Researcher: The target is the flagellar export chaperone FliS from Caldimicrobium sp., and the binder is a nanobody.
Target sequence: MVRPQPRYLEKEVLSANPAAHVVLLYNRAIALLKQILMAESEEDEVKRVKIRAEAFSKVVDILNYLKACLNFEKGGEIAKNLNEIYEVLIEELIRASIRWDEKPVRDSIEILEKLRDAFYAIGRA
Starting nanobody: QVQLQESGGGSVQAGGSLKLSCAASGRISILYAMGWFRQAPGQDREFVATIRIRGRTNYADSVKGRFTISRDNAKNTGYLQMNSLKPEDTAVYYCAAGSILLMRSPDEFDYWGQGTQVTVSS

Here is the predicted structure of the unmutated complex.
């Protein structure tokens, strides 16, 4: 299969069902969190802190967006559960960004991977 | 790396009460739901109750009004208060953890205790 054209990719993203869009956002957040962990190998403390601060901010933005997109009327209990998860993740990641702690970052990756896999399975059903 | 240990099982007469405890050891994400399942001889494992970090609960219809699930996050411990027990409540009760979304299926939980026997005599 030939790699899609840029315009074709725009149409696919814009017309993707909510599950596929959510999977893409989870993958983005996971990649940013892994970047936060890998920044430990940066010897320059100022540069390390800047890399982490930018990545943390982007992850929090993604989580706030996902939270704002929840449909409580149709999503019921799942939407309530997701809202709680996003709120706790945001709180823990903000705390880790102020005083570095890798544990919430690693926990967030694990949880987002589980969520991504669940939404991926829903999107294919 | 996460271990769950149930306690509080035993024998009781119909109409009686028992309180089960589930102590979690090791590292456990506070985002995980905790739950109770039960299994009678020759039956599949049956959903009983779940509770999330902020206290939202779900119950099987067969136990609503009689059972109360709770958790103490500071102690990493879950509880199941079982009142008005019936002989049909006789089963091995399992503590479960690790589910993230609303879950009534055993397949959605990553961590399990060894089980504790509850026997309700008529």
């Amino acid at each position: 299969m030939v790699r899609p054209q840029p315009r074709y990719l725009e149409k696919e993203v814009l017309s993707a069902n909510p599950a596929a869009h959510v999977v893409l956002l989870y993958n983005r957040a996971i990649a940013l969190l892994k970047q936060i962990l890998m920044a430990e190998s940066e010897e320059d403390e100022v540069k390390r802190v800047k890399i982490r601060a930018e990545a943390f901010s982007k992850v929090v933005d993604i989580l706030n967006y996902l939270k704002a997109c929840l449909n409580f009327e149709k999503g019921g209990e799942i939407a309530k559960n997701l809202n709680e998860i996003y709120e706790v993740l945001i709180e823990e990641l903000i705390r880790a960004s102020i005083r570095w702690d890798e544990k919430p970052v690693r926990d967030s990756i694990e949880i987002l991977e589980k969520l991504r896999d669940a939404f991926y399975a829903i999107g294919r059903a | 790396q996460v271990q769950l240990q149930e306690s509080g099982g035993g024998s009781v007469q119909a109409g009686g009460s028992l309180k089960l405890s589930c102590a979690a050891s090791g590292r456990i994400s506070i985002l995980y739901a905790m739950g109770w399942f039960r299994q009678a001889p020759g039956q599949d494992r049956e959903f009983v109750a779940t509770i999330r970090i902020r206290g939202r609960t779900n119950y099987a219809d067969s136990v609503k009004g009689r059972f109360t699930i709770s958790r103490d996050n500071a102690k990493n411990t879950g509880y199941l208060q079982m009142n008005s027990l019936k002989p049909e409540d006789t089963a091995v009760y399992y503590c479960a953890a690790g589910s993230i979304l609303l879950m009534r299926s055993p397949d959605e939980f990553d961590y399990w205790g060894q089980g504790t026997q509850v026997t309700v005599s008529s």
No assay was run: the structures are modelled, and so is every effect on binding.

Researcher: Counting residues straight along each chain, what happens in CDR2 with glutamine in place of Arg54 and glycine in place of Arg56?

Modeller: The pair is predicted to diminish binding, so the reference stays as it is. In the reference, the binder's Arg54 pairs with the target's Glu87, and Arg56 with Glu77 and Glu84. Neither replacement carries a charge, which probably weakens the hold on this acidic patch. The altered complex can't be placed with confidence, and the two effects can't be separated.

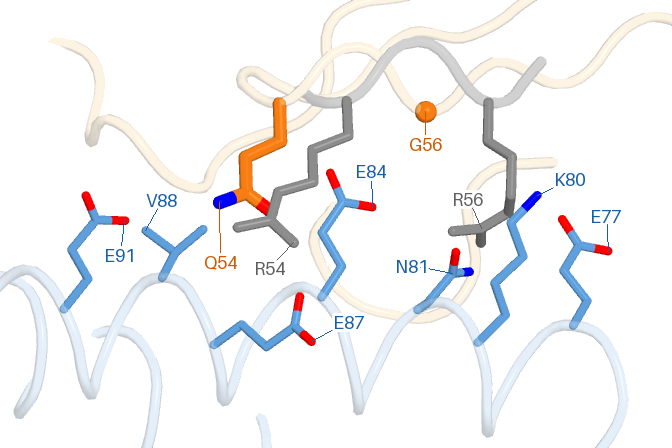
Glutamine in place of Arg54 and glycine in place of Arg56, old side chains gray and new ones orange, near the target's Glu77, Glu84 and Glu87 in blue. Here and below, any dashes link polar atoms that lie close in one sampled model; the text goes by what most predictions agree on, which may be fewer bonds.

Researcher: The next step combines threonine in place of Arg54 with two CDR3 substitutions, asparagine in place of Ser99 and phenylalanine in place of Leu101. How does it do?

Modeller: It underperforms the reference in silico and is dropped. Arg54 again loses its charge. Leu101 had been resting against the target's Leu82 and Leu115, while Ser99 had no steady contact. One plausible reason is the missing arginine charge, but the model gives no dependable pose, and the three changes came together.

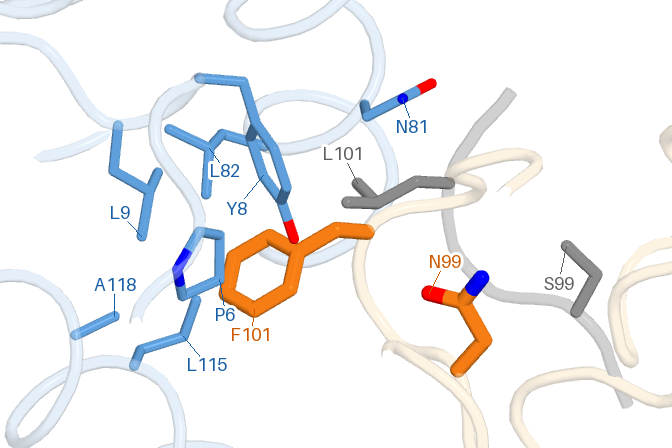
Asparagine in place of Ser99 and phenylalanine in place of Leu101, near the target's Asn81, Leu82 and Leu115.

Researcher: What about valine in place of Ile100 in CDR3, on its own?

Modeller: This one is predicted to boost binding, and it becomes the reference. Ile100 sits against the target's Ile111, Lys114 and Leu115. Val100 keeps all three and also reaches Ile85. Nearby, the binder's Ser29 now touches Asp107 and Tyr32 touches Glu110. Perhaps the slightly smaller side chain, still greasy, settles more easily here.

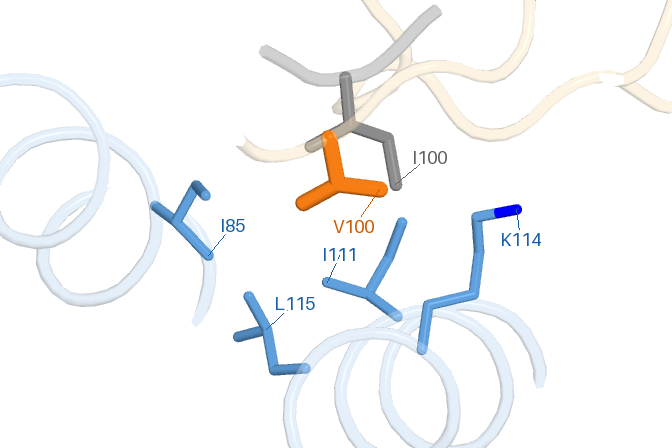
Valine in place of Ile100, near the target's Ile85, Ile111, Lys114 and Leu115.

Researcher: Now threonine in place of Arg54 by itself, on the valine-bearing reference?

Modeller: Predicted binding falls sharply, and the substitution is rejected. In this reference, Arg54 forms salt bridges with the target's Glu87 and Glu91 and lies against Glu84 and Val88. Threonine is short and uncharged, so it can't replace those ionic contacts, a likely reason for the drop. No trustworthy pose emerges to show what it does instead.

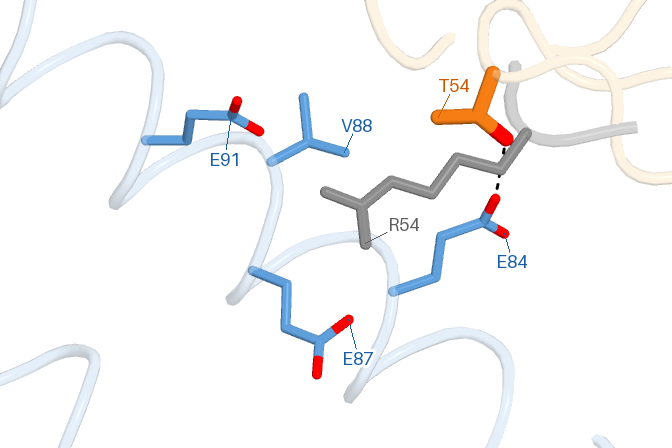
Threonine in place of Arg54, near the target's Glu84, Glu87, Val88 and Glu91.

Researcher: In CDR1, what does asparagine in place of Tyr32 do alone?

Modeller: It is predicted to diminish binding, so Tyr32 stays. The tyrosine hydrogen-bonds to the target's Glu110 and also covers Ile111 and Lys114. Asn32 makes no lasting contact, and the binder's Ser29 lets go of Asp107. The loss of a large aromatic surface probably accounts for much of this.

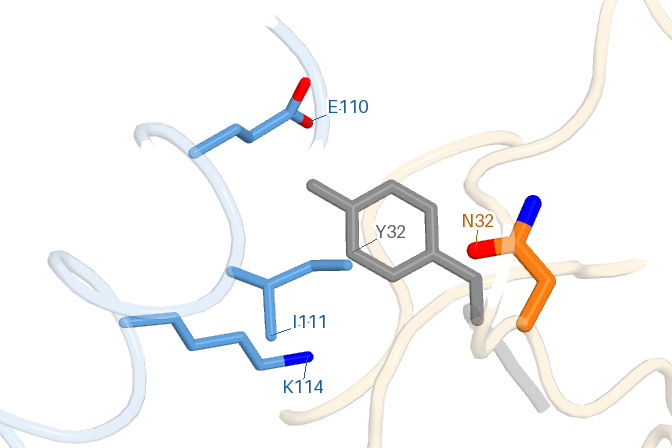
Asparagine in place of Tyr32, near the target's Glu110, Ile111 and Lys114.

Researcher: The same asparagine in place of Tyr32 returns, now with leucine in place of Ser99 and tyrosine in place of Leu101. Does the company matter?

Modeller: Yes: the trio outperforms the reference in silico, and all three are carried forward. The binder shifts on the target. Asn32 and Tyr101 make only light contacts, but Leu99 now lies along Lys114, and Ser29 hydrogen-bonds to Asp107. Arg27 gives up its salt bridge with that same aspartate. The new contact from Leu99 may help offset the lost tyrosine, though no single substitution can claim the gain.

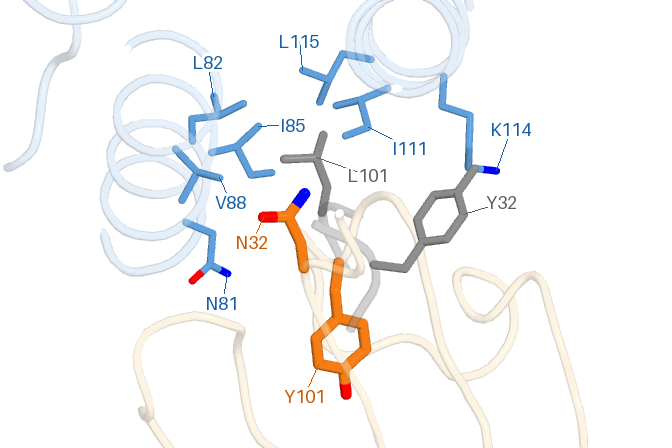
Asparagine in place of Tyr32 and tyrosine in place of Leu101, near the target's Asn81, Leu82, Ile85 and Lys114.

Researcher: Further along CDR3, how does tryptophan in place of Tyr111 fare?

Modeller: Predicted binding is essentially unchanged, and the reference keeps its tyrosine. Tyr111 only grazes the target's Glu110, and Trp111 has no steady contact at all. Leu99 gains a touch on Ile111. With so little resting on this position, swapping one aromatic for another plausibly matters little.

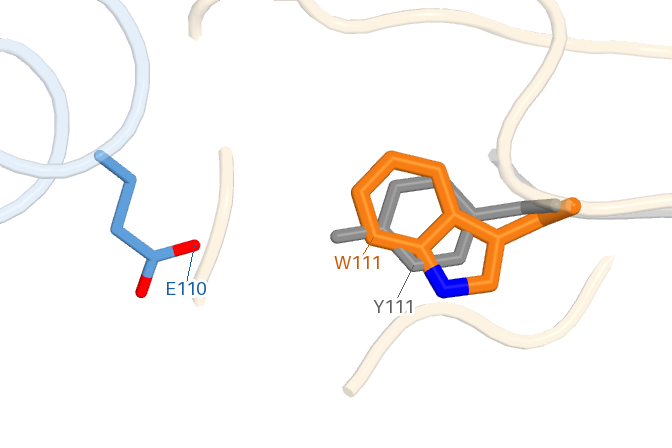
Tryptophan in place of Tyr111, near the target's Glu110.

Researcher: This step puts threonine in place of both Arg52 and Arg54, plus leucine in place of Arg104 in CDR3. What then?

Modeller: The model scarcely separates it from the reference, which stands. Salt bridges from Arg52 and Arg54 to the target's glutamates vanish, yet both threonines hydrogen-bond to Glu84, and Arg27 regains its salt bridge with Asp107. Those gains may offset the losses. Even so, the contacts don't settle why threonine at 54 costs so little here, and the bundle hides each separate effect.

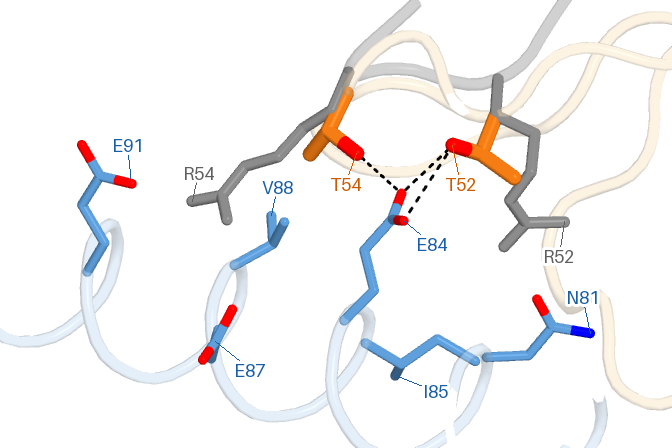
Threonine in place of Arg52 and of Arg54, near the target's Asn81, Glu84, Glu87 and Glu91.

Researcher: Next come arginine in place of Ile53, glutamine in place of Arg56 and glutamate in place of Val100. How do they rank together?

Modeller: Far below the reference, with a large predicted loss of binding; none is kept. Ile53 had been packed against the target's Glu84 and Val88, Arg56 paired with Glu77 and Glu84, and Val100 nestled by Ile111 and Leu115. Glutamate probably suits that last, greasy spot badly. The pose is too uncertain to divide the blame.

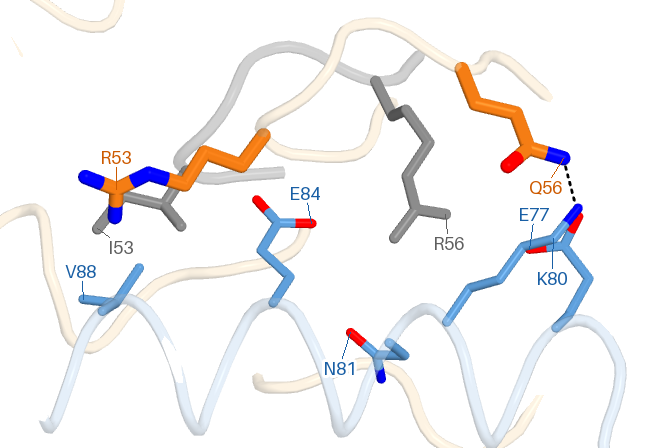
Arginine in place of Ile53 and glutamine in place of Arg56, near the target's Glu77, Lys80, Glu84 and Val88.

Researcher: If Arg54 is so charged, would histidine in place of Arg54 serve?

Modeller: Histidine underperforms in silico, and arginine remains. His54 still packs on the target's Glu84 and Val88, but both salt bridges, to Glu87 and Glu91, are gone. Since histidine is mostly uncharged at neutral pH, the lost charge is a reasonable explanation. Arg52 picks up a hydrogen bond to the backbone of Asn81, evidently without making up the difference.

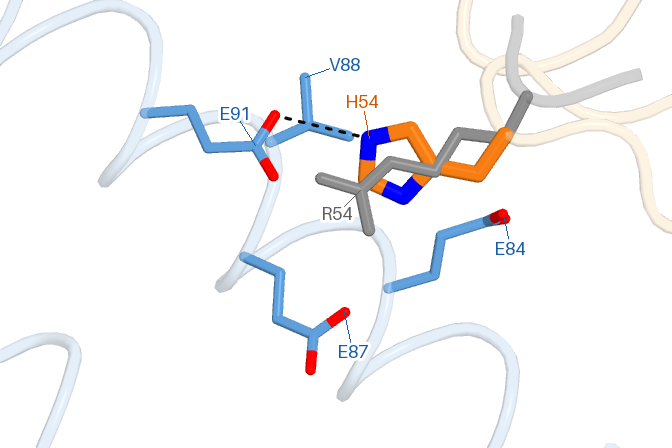
Histidine in place of Arg54, near the target's Glu84, Glu87, Val88 and Glu91.

Researcher: What if CDR3 goes partway back, with isoleucine in place of Val100 and leucine in place of Tyr101, plus leucine in place of Arg104?

Modeller: Predicted binding stays level, so the reference is retained. Ile100 swaps the target's Ile111 for Ile85 while keeping Lys114 and Leu115, and Leu101 gains a backbone hydrogen bond to Asn81. Meanwhile, Ser29 loses its hydrogen bonds to Asp107. Gains and losses may simply cancel, as the side chain at 100 stays greasy throughout.

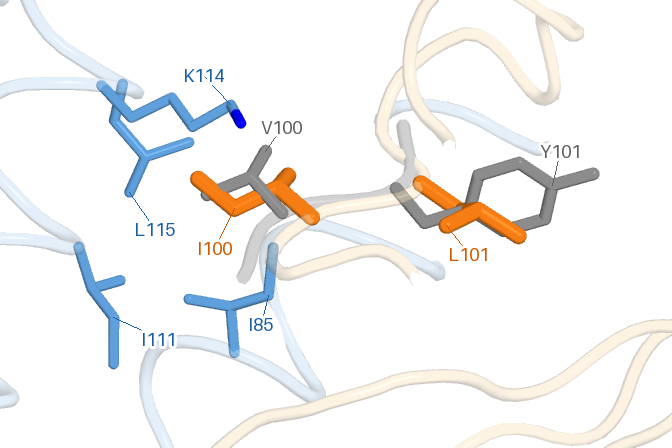
Isoleucine in place of Val100 and leucine in place of Tyr101, near the target's Ile85, Ile111, Lys114 and Leu115.

Researcher: Two more in CDR3: alanine in place of Gly98 and glycine in place of Met103?

Modeller: Together they are predicted to boost binding, and both enter the reference. Met103 gives up its packing on the target's Ile78, and Gly103 just brushes Asn81. The binder's Arg104 takes over at Ile78, and Arg54 now packs on Glu87 too. Position 98 has no steady contact before or after. These modest changes don't clearly explain the gain.

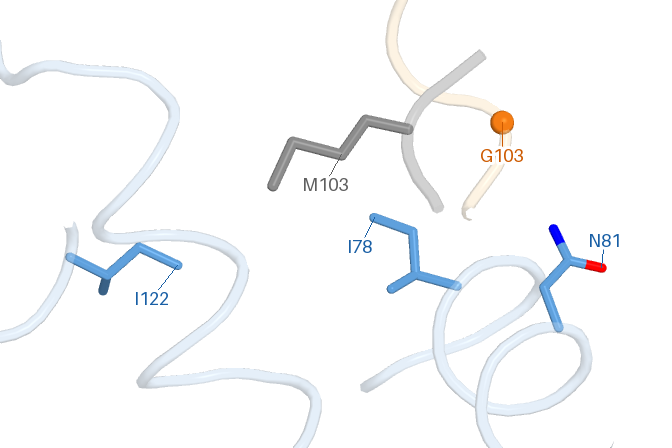
Glycine in place of Met103, near the target's Ile78, Asn81 and Ile122.

Researcher: And glycine in place of Arg54, alone?

Modeller: Predicted binding drops steeply, and the substitution is discarded. Arg54 had salt bridges with the target's Glu87 and Glu91 and packed on Val88; Gly54 merely skims Glu84. With no side chain, glycine offers neither charge nor reach, the likely cause. A new hydrogen bond from Arg52 to Asn81 doesn't rescue it.

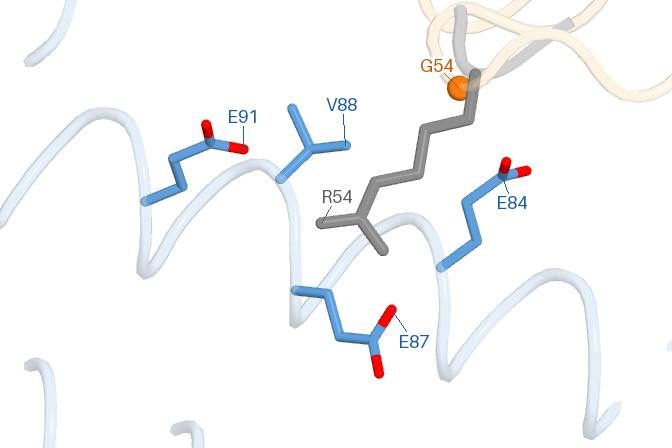
Glycine in place of Arg54, near the target's Glu84, Glu87, Val88 and Glu91.

Researcher: Four at once now: proline in place of Ile28, isoleucine in place of Leu31, glycine in place of Arg104 and glutamine in place of Glu108?

Modeller: The set outperforms the reference in silico, and all four are adopted. Pro28 keeps the packing on the target's Asp107 and Glu110, residue 31 stays without steady contact, and residue 108 still only grazes Lys114. Gly104 loses Ile78. Elsewhere, Arg27 regains its salt bridge with Asp107, and Arg52 hydrogen-bonds to Asn81. That extra ionic contact may contribute, but the credit can't be split.

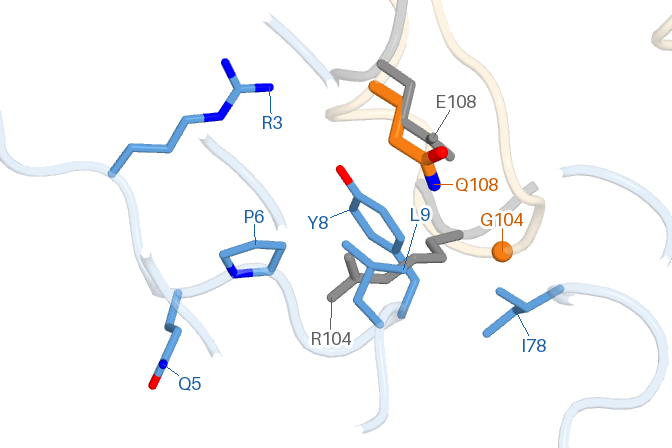
Glycine in place of Arg104 and glutamine in place of Glu108, near the target's Tyr8 and Ile78.

Researcher: Does reversing some of that help? Isoleucine in place of Pro28, glutamate in place of Gln108 and leucine in place of Tyr101, with threonine in place of Arg54.

Modeller: No, the combination is predicted to diminish binding, and the reference holds. Thr54 hydrogen-bonds to the target's Glu84, but the salt bridge to Glu91 disappears. Ile28 keeps Glu110 and loses Asp107, and Arg27 drops its salt bridge there. Fewer ionic contacts may explain the result, without singling out one substitution.

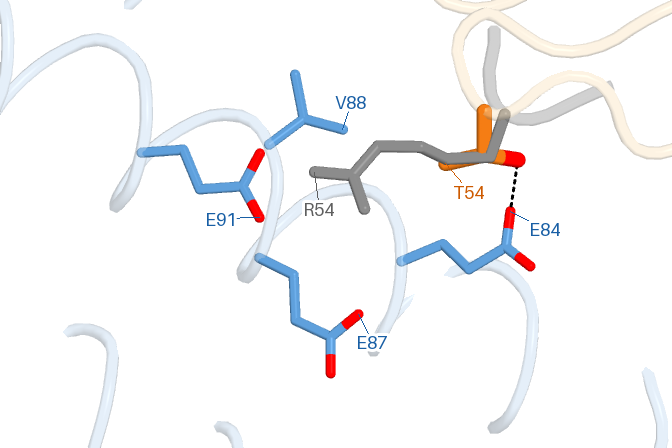
Threonine in place of Arg54, near the target's Glu84, Glu87, Val88 and Glu91.

Researcher: And arginine in place of Pro28, histidine in place of Asn32 and serine in place of Gly103?

Modeller: This trio underperforms in silico and is not carried forward. His32 gains a hydrogen bond to the target's Glu84 and packs on Asn81, yet Arg28 only skims Lys103 and Asp107, where proline had packed firmly. Arg28 and the target's Lys103 are both positive, which may be unhelpful. Arg52 also trades Glu84 for Glu77, and Arg54 leaves Val88. The separate contributions remain unknown.

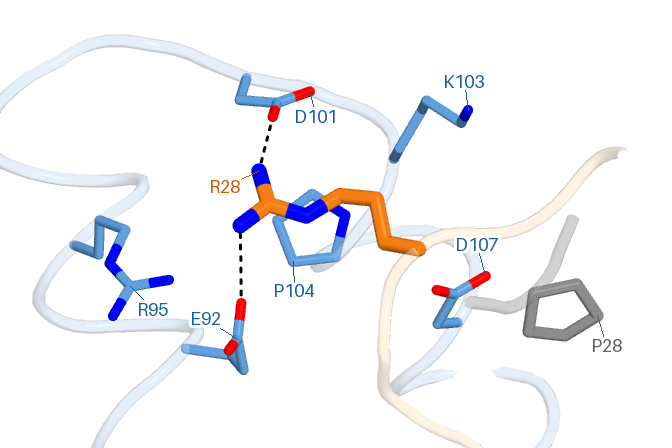
Arginine in place of Pro28, with the old binder laid onto the new pose, near the target's Lys103, Pro104 and Asp107.

Researcher: Which design ends up best?

Modeller: The reference set by the four-substitution step, with Pro28, Ile31, Gly104 and Gln108. It is predicted to bind far better than the starting nanobody.
Final nanobody: QVQLQESGGGSVQAGGSLKLSCAASGRPSIINAMGWFRQAPGQDREFVATIRIRGRTNYADSVKGRFTISRDNAKNTGYLQMNSLKPEDTAVYYCAAALVYLGGSPDQFDYWGQGTQVTVSS

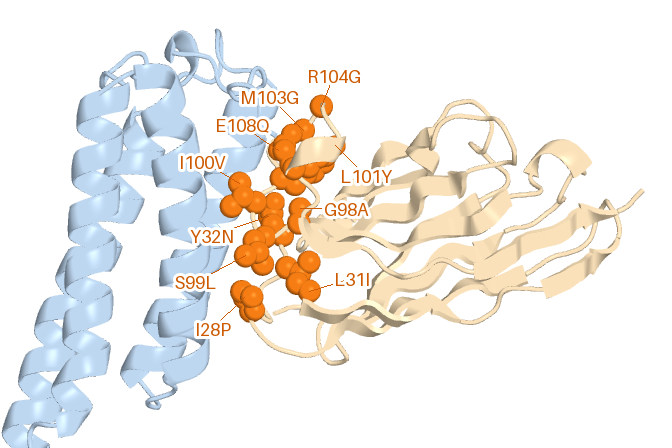
The whole final complex, target pale blue and binder pale orange, with side chains that differ from the start as orange spheres.

Researcher: So what does this target want from a binder?

Modeller: The predictions favor positive charge in CDR2, facing the target's acidic Glu77, Glu84, Glu87 and Glu91. Arg54 is the clearest case: threonine, histidine and glycine each lose ground alone, though one bundle containing threonine breaks even. Arg52 and Arg56 make similar contacts, but were only changed in company.

In CDR3, position 100 favors a compact, greasy side chain against Ile111, Lys114 and Leu115. Valine beats isoleucine alone, while glutamate appears only in a failed bundle. Leu99, Tyr101 and Gly103 arrived in successful groups, so their own worth is unproven.

In CDR1, Arg27 and Ser29 engage Asp107, and Pro28 packs beside them. Position 32 depends on its surroundings: losing tyrosine hurts alone, yet asparagine is accepted alongside Leu99 and Tyr101.

What to avoid, on these predictions, is stripping the charge from Arg54. More tentatively, avoid placing a negative charge at position 100 or an arginine at position 28, near Lys103.